Side-chain preferences of a nanobody modelled against HspQ

The starting design was a 122-residue nanobody (VHH) directed at heat shock protein HspQ from Alphaproteobacteria. All structures and binding effects described here came from computation, not measurement.

Target sequence: MKIAKFQIGQVVRHRVYSFRGVIFDVDPEFANSDEWYDAIPEDVRPRKDQPFYHLFAENEDTEYVAYVSEQNLLEDKSGEPVRHPQVRQLFKGMKEGIYQPEDDLVN

Starting design: EVQLVESGGGLVQPGGSLRLSCAASGFISSIALMAWYRQAPGKGRELVAGITIRGRTMYADSVKGRFTISRDNAKNTLYLQMNSLRPEDTAVYYCAARDAAPPNRPTSVDYWGQGTLVTVSS

This is the structural model for those sequences.
């Protein structure tokens, strides 16, 4: 049984690349194509049999959606707001470092 | 490549209902988020509803309880059931899909339909 380490609304950052984001969906294991998987650089290419997270992600320059394995994520304890426009549209706000989802996002 | 075609728009009286459809060509199981946006004349495009690949739904406050987003994976079709329509719902409605970026690519690709007009007027 694969138990997810992180929850929807939690702010996380990538252990190697300079981006962070808010989790909005979780797959219990890798659910994208093999072509997508093979495009991940080898030094961060994770096992498929772990939770993968969809993030409303940001770096210094851009806002985007990222798909990242559990092994490549760290908790982001900075407390800094995430600026991604969809975070403000889809979450009620942040409470104790975790964005509070609308009722339809609760899982 | 994902291509999106909307249908189901039209003229409806206040209090009425419409069901929008978005036919997707291409393989949509790799898409992180599908959504409906709308744009009223002279206004910016706003998110109406979204659905994740795992089926979690999200709604703008202005439509919550009145609109329902859903998807039929067998038909590769996204739906928006719009009930209790109001004049302020008048807009062009767009279907959108957003892929997820791998960690080395700090951008995601957005796919947009051409839009379908919904007019709510007595």
């Amino acid at each position: 049984m694969k138990i997810a380490k992180f929850q929807i609304g939690q702010v996380v950052r990538h252990r190697v690349y300079s981006f962070r984001g808010v989790i909005f969906d979780v797959d219990p294991e890798f659910a994208n194509s093999d072509e997508w998987y093979d495009a991940i650089p080898e030094d961060v290419r994770p096992r498929k049999d772990q939770p993968f997270y969809h993030l409303f992600a940001e770096n210094e320059d851009t806002e985007y959606v990222a798909y990242v394995s559990e092994q490549n994520l760290l908790e982001d304890k900075s407390g800094e707001p995430v600026r991604h426009p969809q975070v403000r549209q889809l979450f009620k706000g942040m409470k104790e470092g975790i964005y509070q989802p609308e009722d339809d996002l609760v899982n | 490549e994902v291509q999106l075609v909307e249908s189901g728009g039209g003229l409806v009286q206040p209090g009425g209902s419409l069901r929008l459809s978005c036919a997707a060509s291409g393989f949509i199981s790799s898409i992180a988020l599908m959504a409906w946006y709308r744009q009223a004349p002279g206004k910016g495009r706003e998110l109406v509803a979204g659905i994740t690949i795992r089926g979690r739904t999200m709604y703008a406050d202005s439509v919550k309880g009145r609109f329902t987003i859903s998807r039929d994976n067998a038909k590769n079709t996204l739906y928006l059931q719009m009930n209790s329509l109001r004049p302020e719902d008048t807009a062009v409605y767009y279907c959108a899909a957003r892929d997820a970026a791998p960690p080395n690519r700090p951008t995601s690709v957005d796919y947009w339909g051409q839009g379908t007009l919904v007019t709510v007027s007595s």

Numbering is sequential along each chain rather than by an antibody scheme, and residues belong to the nanobody unless assigned to the target. CDR2 lay against an acidic strand, where T52 hydrogen-bonded to target D25, R56 formed a salt bridge with it, and R54 rested on target D25 and D27. In CDR3, A101 paired backbone to backbone with target V65, while P102, P103 and P106 met an aromatic surface including target W36, Y17, F19 and Y64. Framework residues Y37 and L47 reached the target helix carrying Q86, Q89 and L90.

1. R56Q/R105F reduced predicted binding relative to the starting design. R56 had touched target I8 and paired with target D25, whereas R105 only grazed target Y64. The mutant could not be placed reliably, so loss of the salt bridge was only a plausible cause.

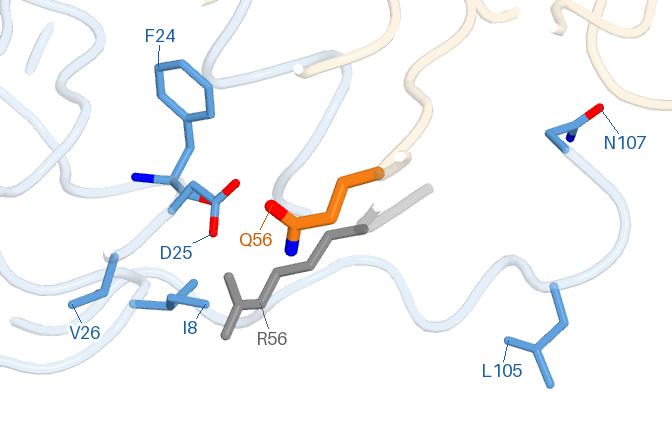
R56Q near target I8 and D25, with the old side chain gray, the new one orange and target residues blue. The close-ups each come from a single predicted structure, whose polar contacts are dashed; the discussion ignores those that don't recur across predictions.

2. With S30F/R54L, the modelled interaction got weaker. S30 had skimmed target N32, and R54 had hydrogen-bonded to the backbone of target V26. A leucine side chain cannot make that bond and may suit the acidic surroundings poorly, but the mutant's pose was uncertain and neither mutation was tested alone.

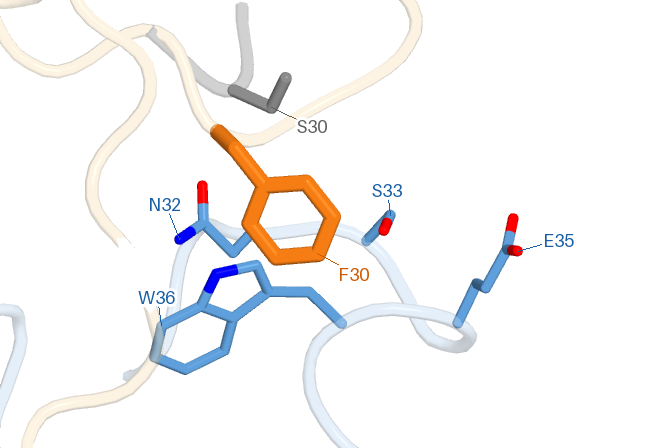
S30F, laid onto the earlier design's pose, near target N32, S33, E35 and W36.

3. R54K/P102L left predicted binding essentially unchanged, and the starting design remained the running best. K54 kept the bond to target V26 and formed a salt bridge with target D27, while L102 extended from target W36 to A39 and I40. Losses elsewhere, including the hydrogen bond from R98 to target Q86, may have offset these additions.

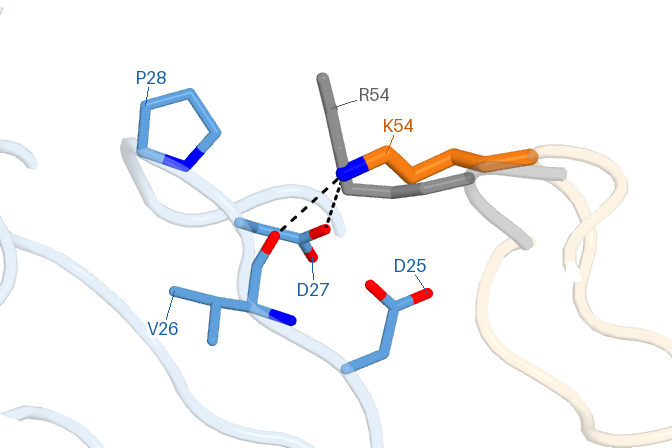
R54K beside target D25, V26, D27 and P28.

4. Computed binding held about level for M58L/N104H, which was not retained. L58 preserved the contact with target L90 but not target L105, and H104 added target I40 to the existing packing on target Y17 and P41. Both replacements broadly conserved side-chain character, which probably explained the tolerance.

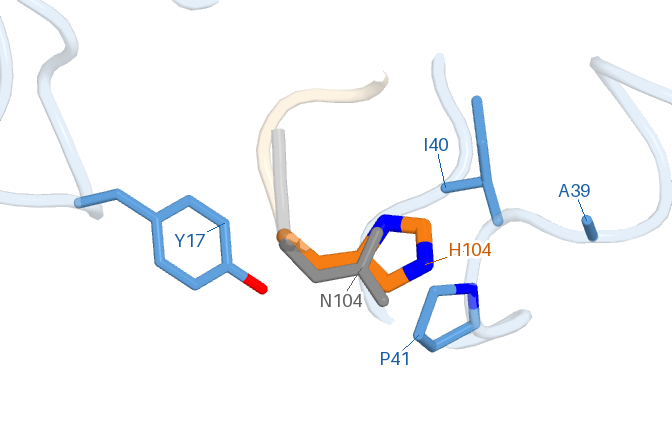
N104H beside target Y17, I40 and P41.

5. D99E improved predicted binding and became the running best. Glutamate carries the same charge as aspartate on a side chain one methylene longer. Both made only glancing contact with target V65, so the contacts did not explain the gain.

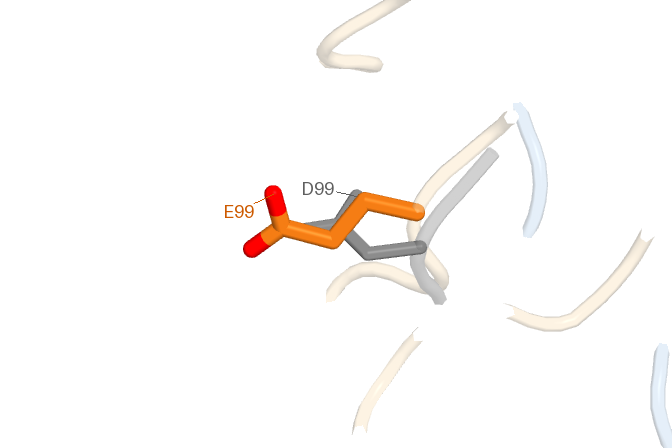
D99E, with no target residue close enough to be drawn.

6. The modelled interface deteriorated sharply with T52H. Threonine had fitted against target F24 and D25 and hydrogen-bonded to the latter. No dependable pose emerged for histidine, but its ring may have been too large for a site suited to a small polar group.

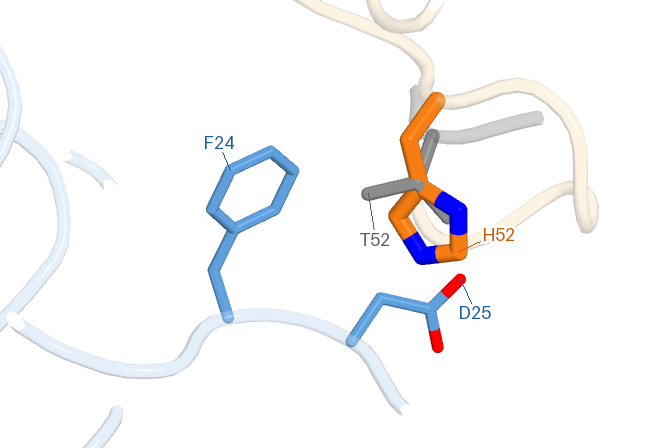
T52H next to target F24 and D25.

7. Computed binding went down for P102I/S108W. Position 102 exchanged target W36 for A39, and W108 found no stable partner where serine had rested on target Y64. A backbone hydrogen bond between A101 and target Y67 also disappeared, suggesting that the pair disturbed the seating of CDR3.

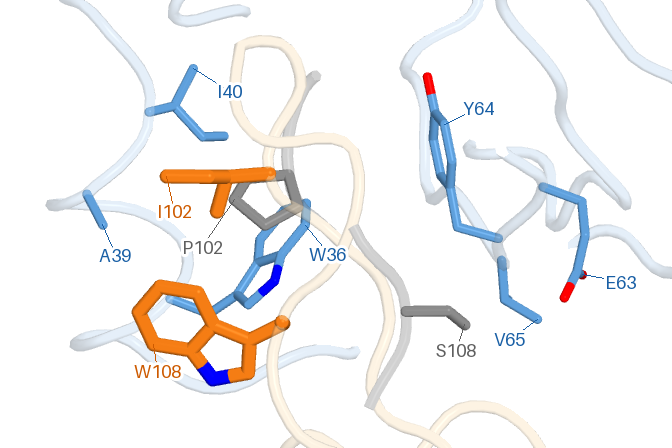
P102I and S108W with target W36, A39, Y64 and V65.

8. R98A made no appreciable difference to predicted binding and was not carried forward. Arginine had lain against target V65 and hydrogen-bonded to target Q86, whereas alanine scarcely reached the valine. The arginine's contacts therefore appeared to contribute little overall.

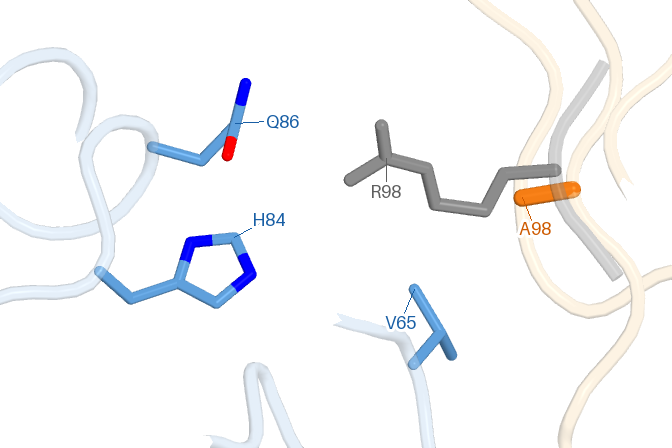
R98A near target V65, H84 and Q86.

9. The modelled interaction was about as strong with S30R/M58N, so the D99E mutant stayed the running best. R30 settled against target W36, which serine had only brushed, and N58 still met target L90. The new packing may have been balanced by framework losses, as Y37 and L47 released target Q86 and L90, respectively.

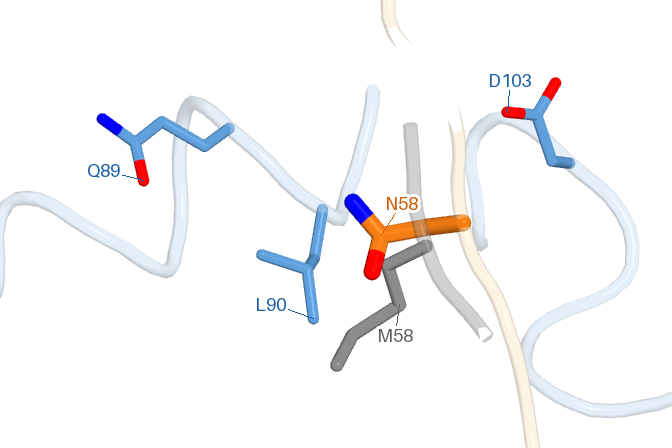
M58N near target Q89, L90 and D103.

10. A101T strengthened the modelled interaction and joined D99E in the running best. Threonine kept the backbone pairing with target V65, although alanine's contacts with target Y64 and Y67 were lost. The contacts thus offered no explanation, but a β-branched residue may have favored the extended backbone needed alongside a strand.

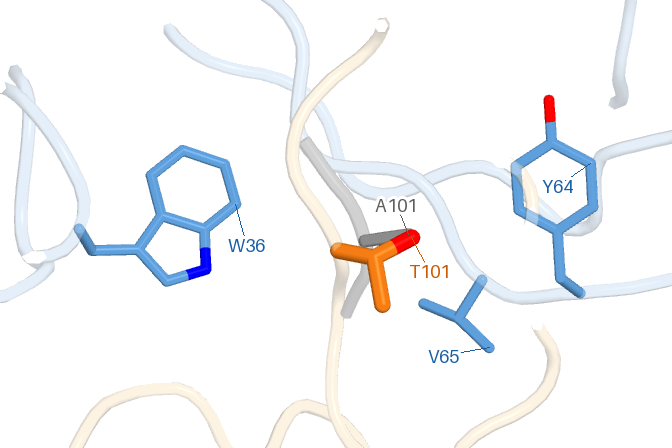
A101T beside target W36, Y64 and V65.

11. With S29E/R98F, computed binding went up, and both mutations were carried forward. E29 hydrogen-bonded to the backbone of target S33, in a loop that serine had hardly touched. F98 gave up arginine's bond to target Q86 and lay only loosely near it and target V65. The longer reach of E29 may have helped, but the two contributions could not be separated.

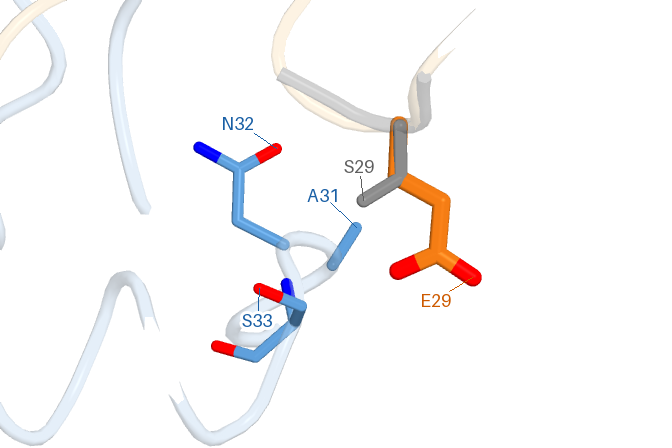
S29E beside target A31, N32 and S33.

12. F98E reduced predicted binding against the new running best. Glutamate restored a hydrogen bond to target Q86, which phenylalanine had merely grazed. As with R98A, that bond seemed to be worth little, and the cost of desolvating a carboxylate or placing it next to E99 may have outweighed it.

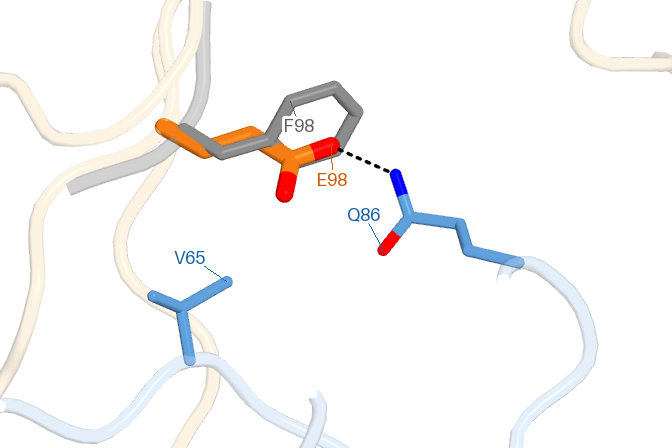
F98E near target V65 and Q86.

13. The modelled interaction weakened with R56Q/P102E. Q56 lost the salt bridge to target D25 and retained only faint contacts. The binder's new E102 lay against target W36, A39 and I40, where proline had met just the tryptophan. Either removing the charge pair or placing an acid on this nonpolar patch could have been responsible.

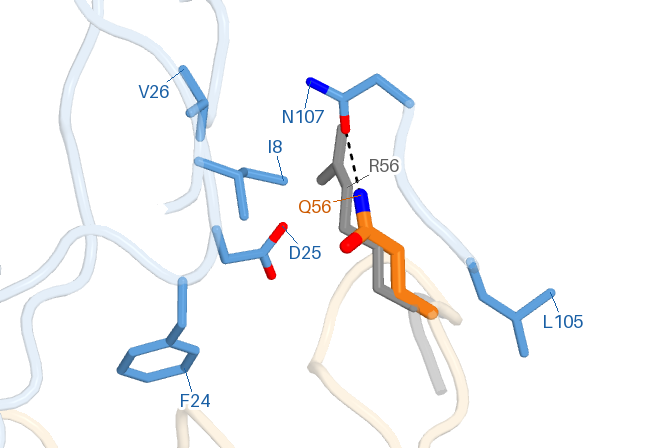
R56Q near target I8, F24 and D25.

14. P106F lowered computed binding. Phenylalanine kept proline's contact with target Y64, reached target Y17 and F19, and made a backbone hydrogen bond to target T62. These additions did not account for the decline, which might instead have reflected loss of proline's restraint on the loop.

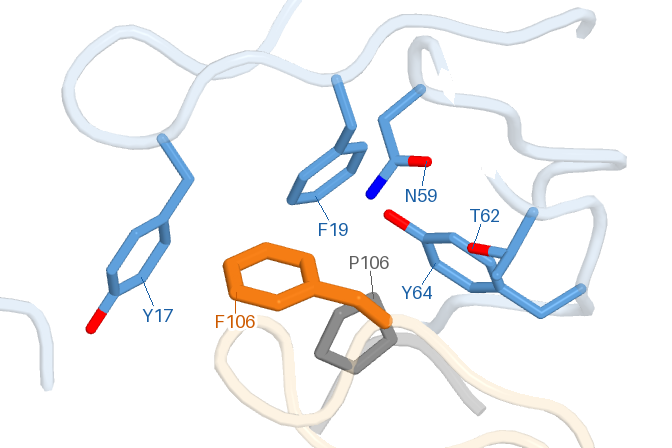
P106F among target Y17, F19, T62 and Y64.

15. Predicted binding was greatly reduced by I53M/A100L. M53 lost isoleucine's marginal contacts with target D25 and H54. L100 pressed against target W36 and Y67 but lacked alanine's backbone hydrogen bond to that tryptophan, and R54 lost its backbone bond to target D25. Crowding by leucine was a reasonable inference, although methionine could also have unsettled CDR2.

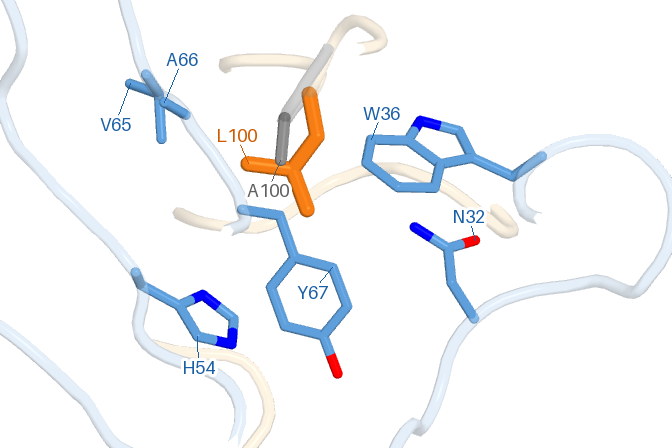
A100L among target W36, H54, V65 and Y67.

16. With E99Y, the modelled interface deteriorated. Tyrosine, like glutamate, hardly reached target V65, and new contacts elsewhere, such as a hydrogen bond from S30 to target N32, left the result unexplained. The preference for glutamate over both aspartate and tyrosine may have arisen within the nanobody itself.

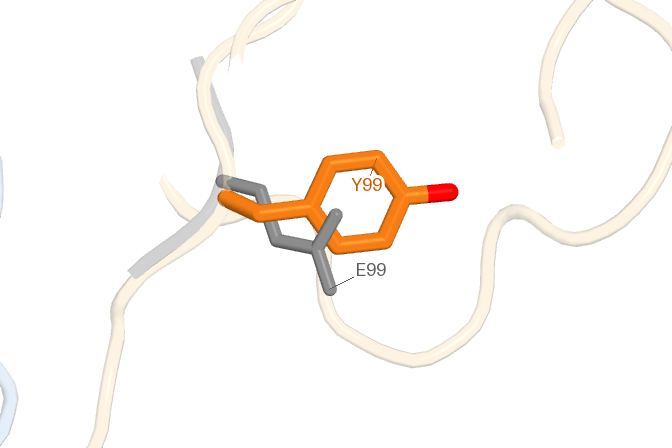
E99Y, with no target residue near enough to be shown.

17. Computed binding fell with P106D. Aspartate maintained the packing on target Y64 and added hydrogen bonds to target N59 and T62. Since both an aromatic and an acidic replacement had gained contacts yet fared worse, proline's value probably lay in shaping the backbone.

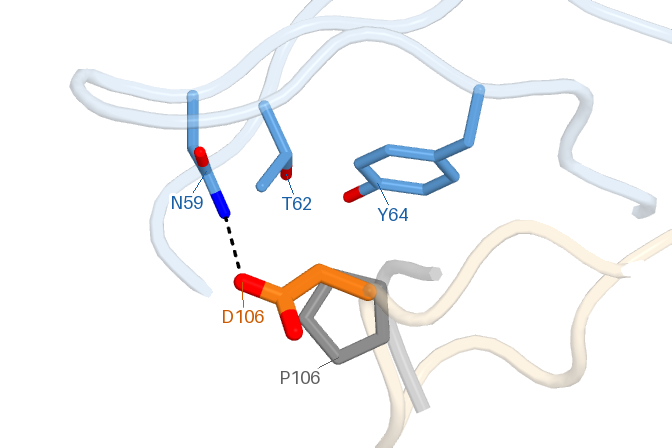
P106D beside target N59, T62 and Y64.

18. R56K made the modelled interaction weaker. Lysine preserved both the salt bridge to target D25 and the contact with target I8, and also reached target L105. Positive charge alone therefore seemed insufficient, perhaps because arginine's flat guanidinium group engages a carboxylate with better geometry.

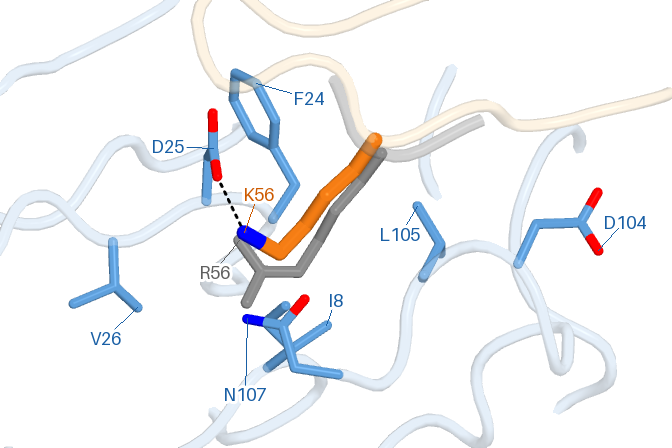
R56K near target I8, D25 and L105.

19. For E29D/A32L, computed binding went down steeply. The shorter D29 no longer bonded to the backbone of target S33. L32 added target Y67 to alanine's contact with target H54, while R54 lost its packing and backbone bond to target D25. Leucine may have wedged the surfaces apart, but its effect was not isolated from that of E29D.

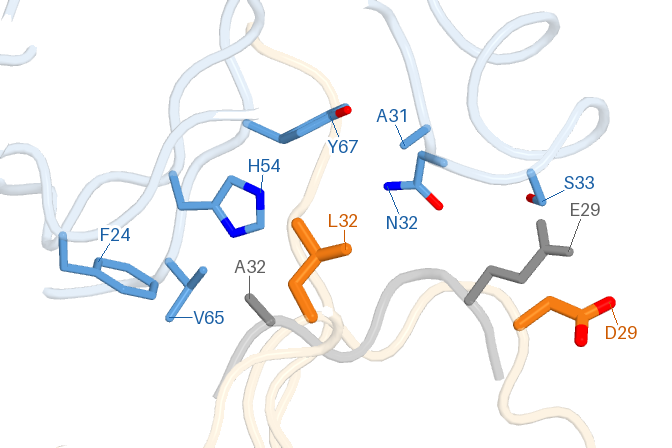
A32L and E29D with target N32, S33, H54 and Y67.

The best design overall was S29E/R98F/D99E/A101T, which had a confidently modelled interface and much better predicted binding than the starting design.

Final sequence: EVQLVESGGGLVQPGGSLRLSCAASGFIESIALMAWYRQAPGKGRELVAGITIRGRTMYADSVKGRFTISRDNAKNTLYLQMNSLRPEDTAVYYCAAFEATPPNRPTSVDYWGQGTLVTVSS

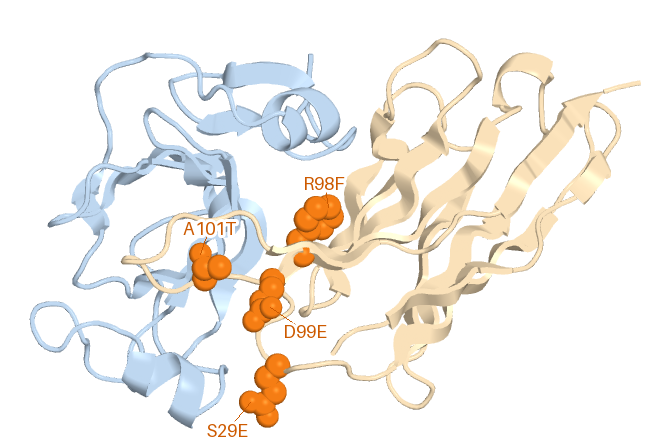
The whole final complex, with the target pale blue, the binder pale orange and side chains that differ from the start as orange spheres.

Taken together, the predictions favored a CDR2 that complemented target D25 and D27, with small, polar threonine at 52 and specifically arginine at 56. A basic residue also appeared suitable at 54, although that position changed only in double mutants. In CDR3, they favored threonine at 101, paired with the backbone of target V65, and proline at 106 against target Y64, while P102 and P103 covered the nonpolar patch around target W36 and I40. Glutamate was preferred at 99 despite minimal contact. E29, reaching the backbone of target S33, and F98 were favored as a pair.

The predictions argued against histidine at 52, an acid at 98, and replacing R56 or P106. They also suggested keeping A32 and A100 small, since leucine at either accompanied a large decline, albeit alongside another mutation. Additional contacts were a poor guide on this surface, where preserving close fit and loop shape appeared to matter more.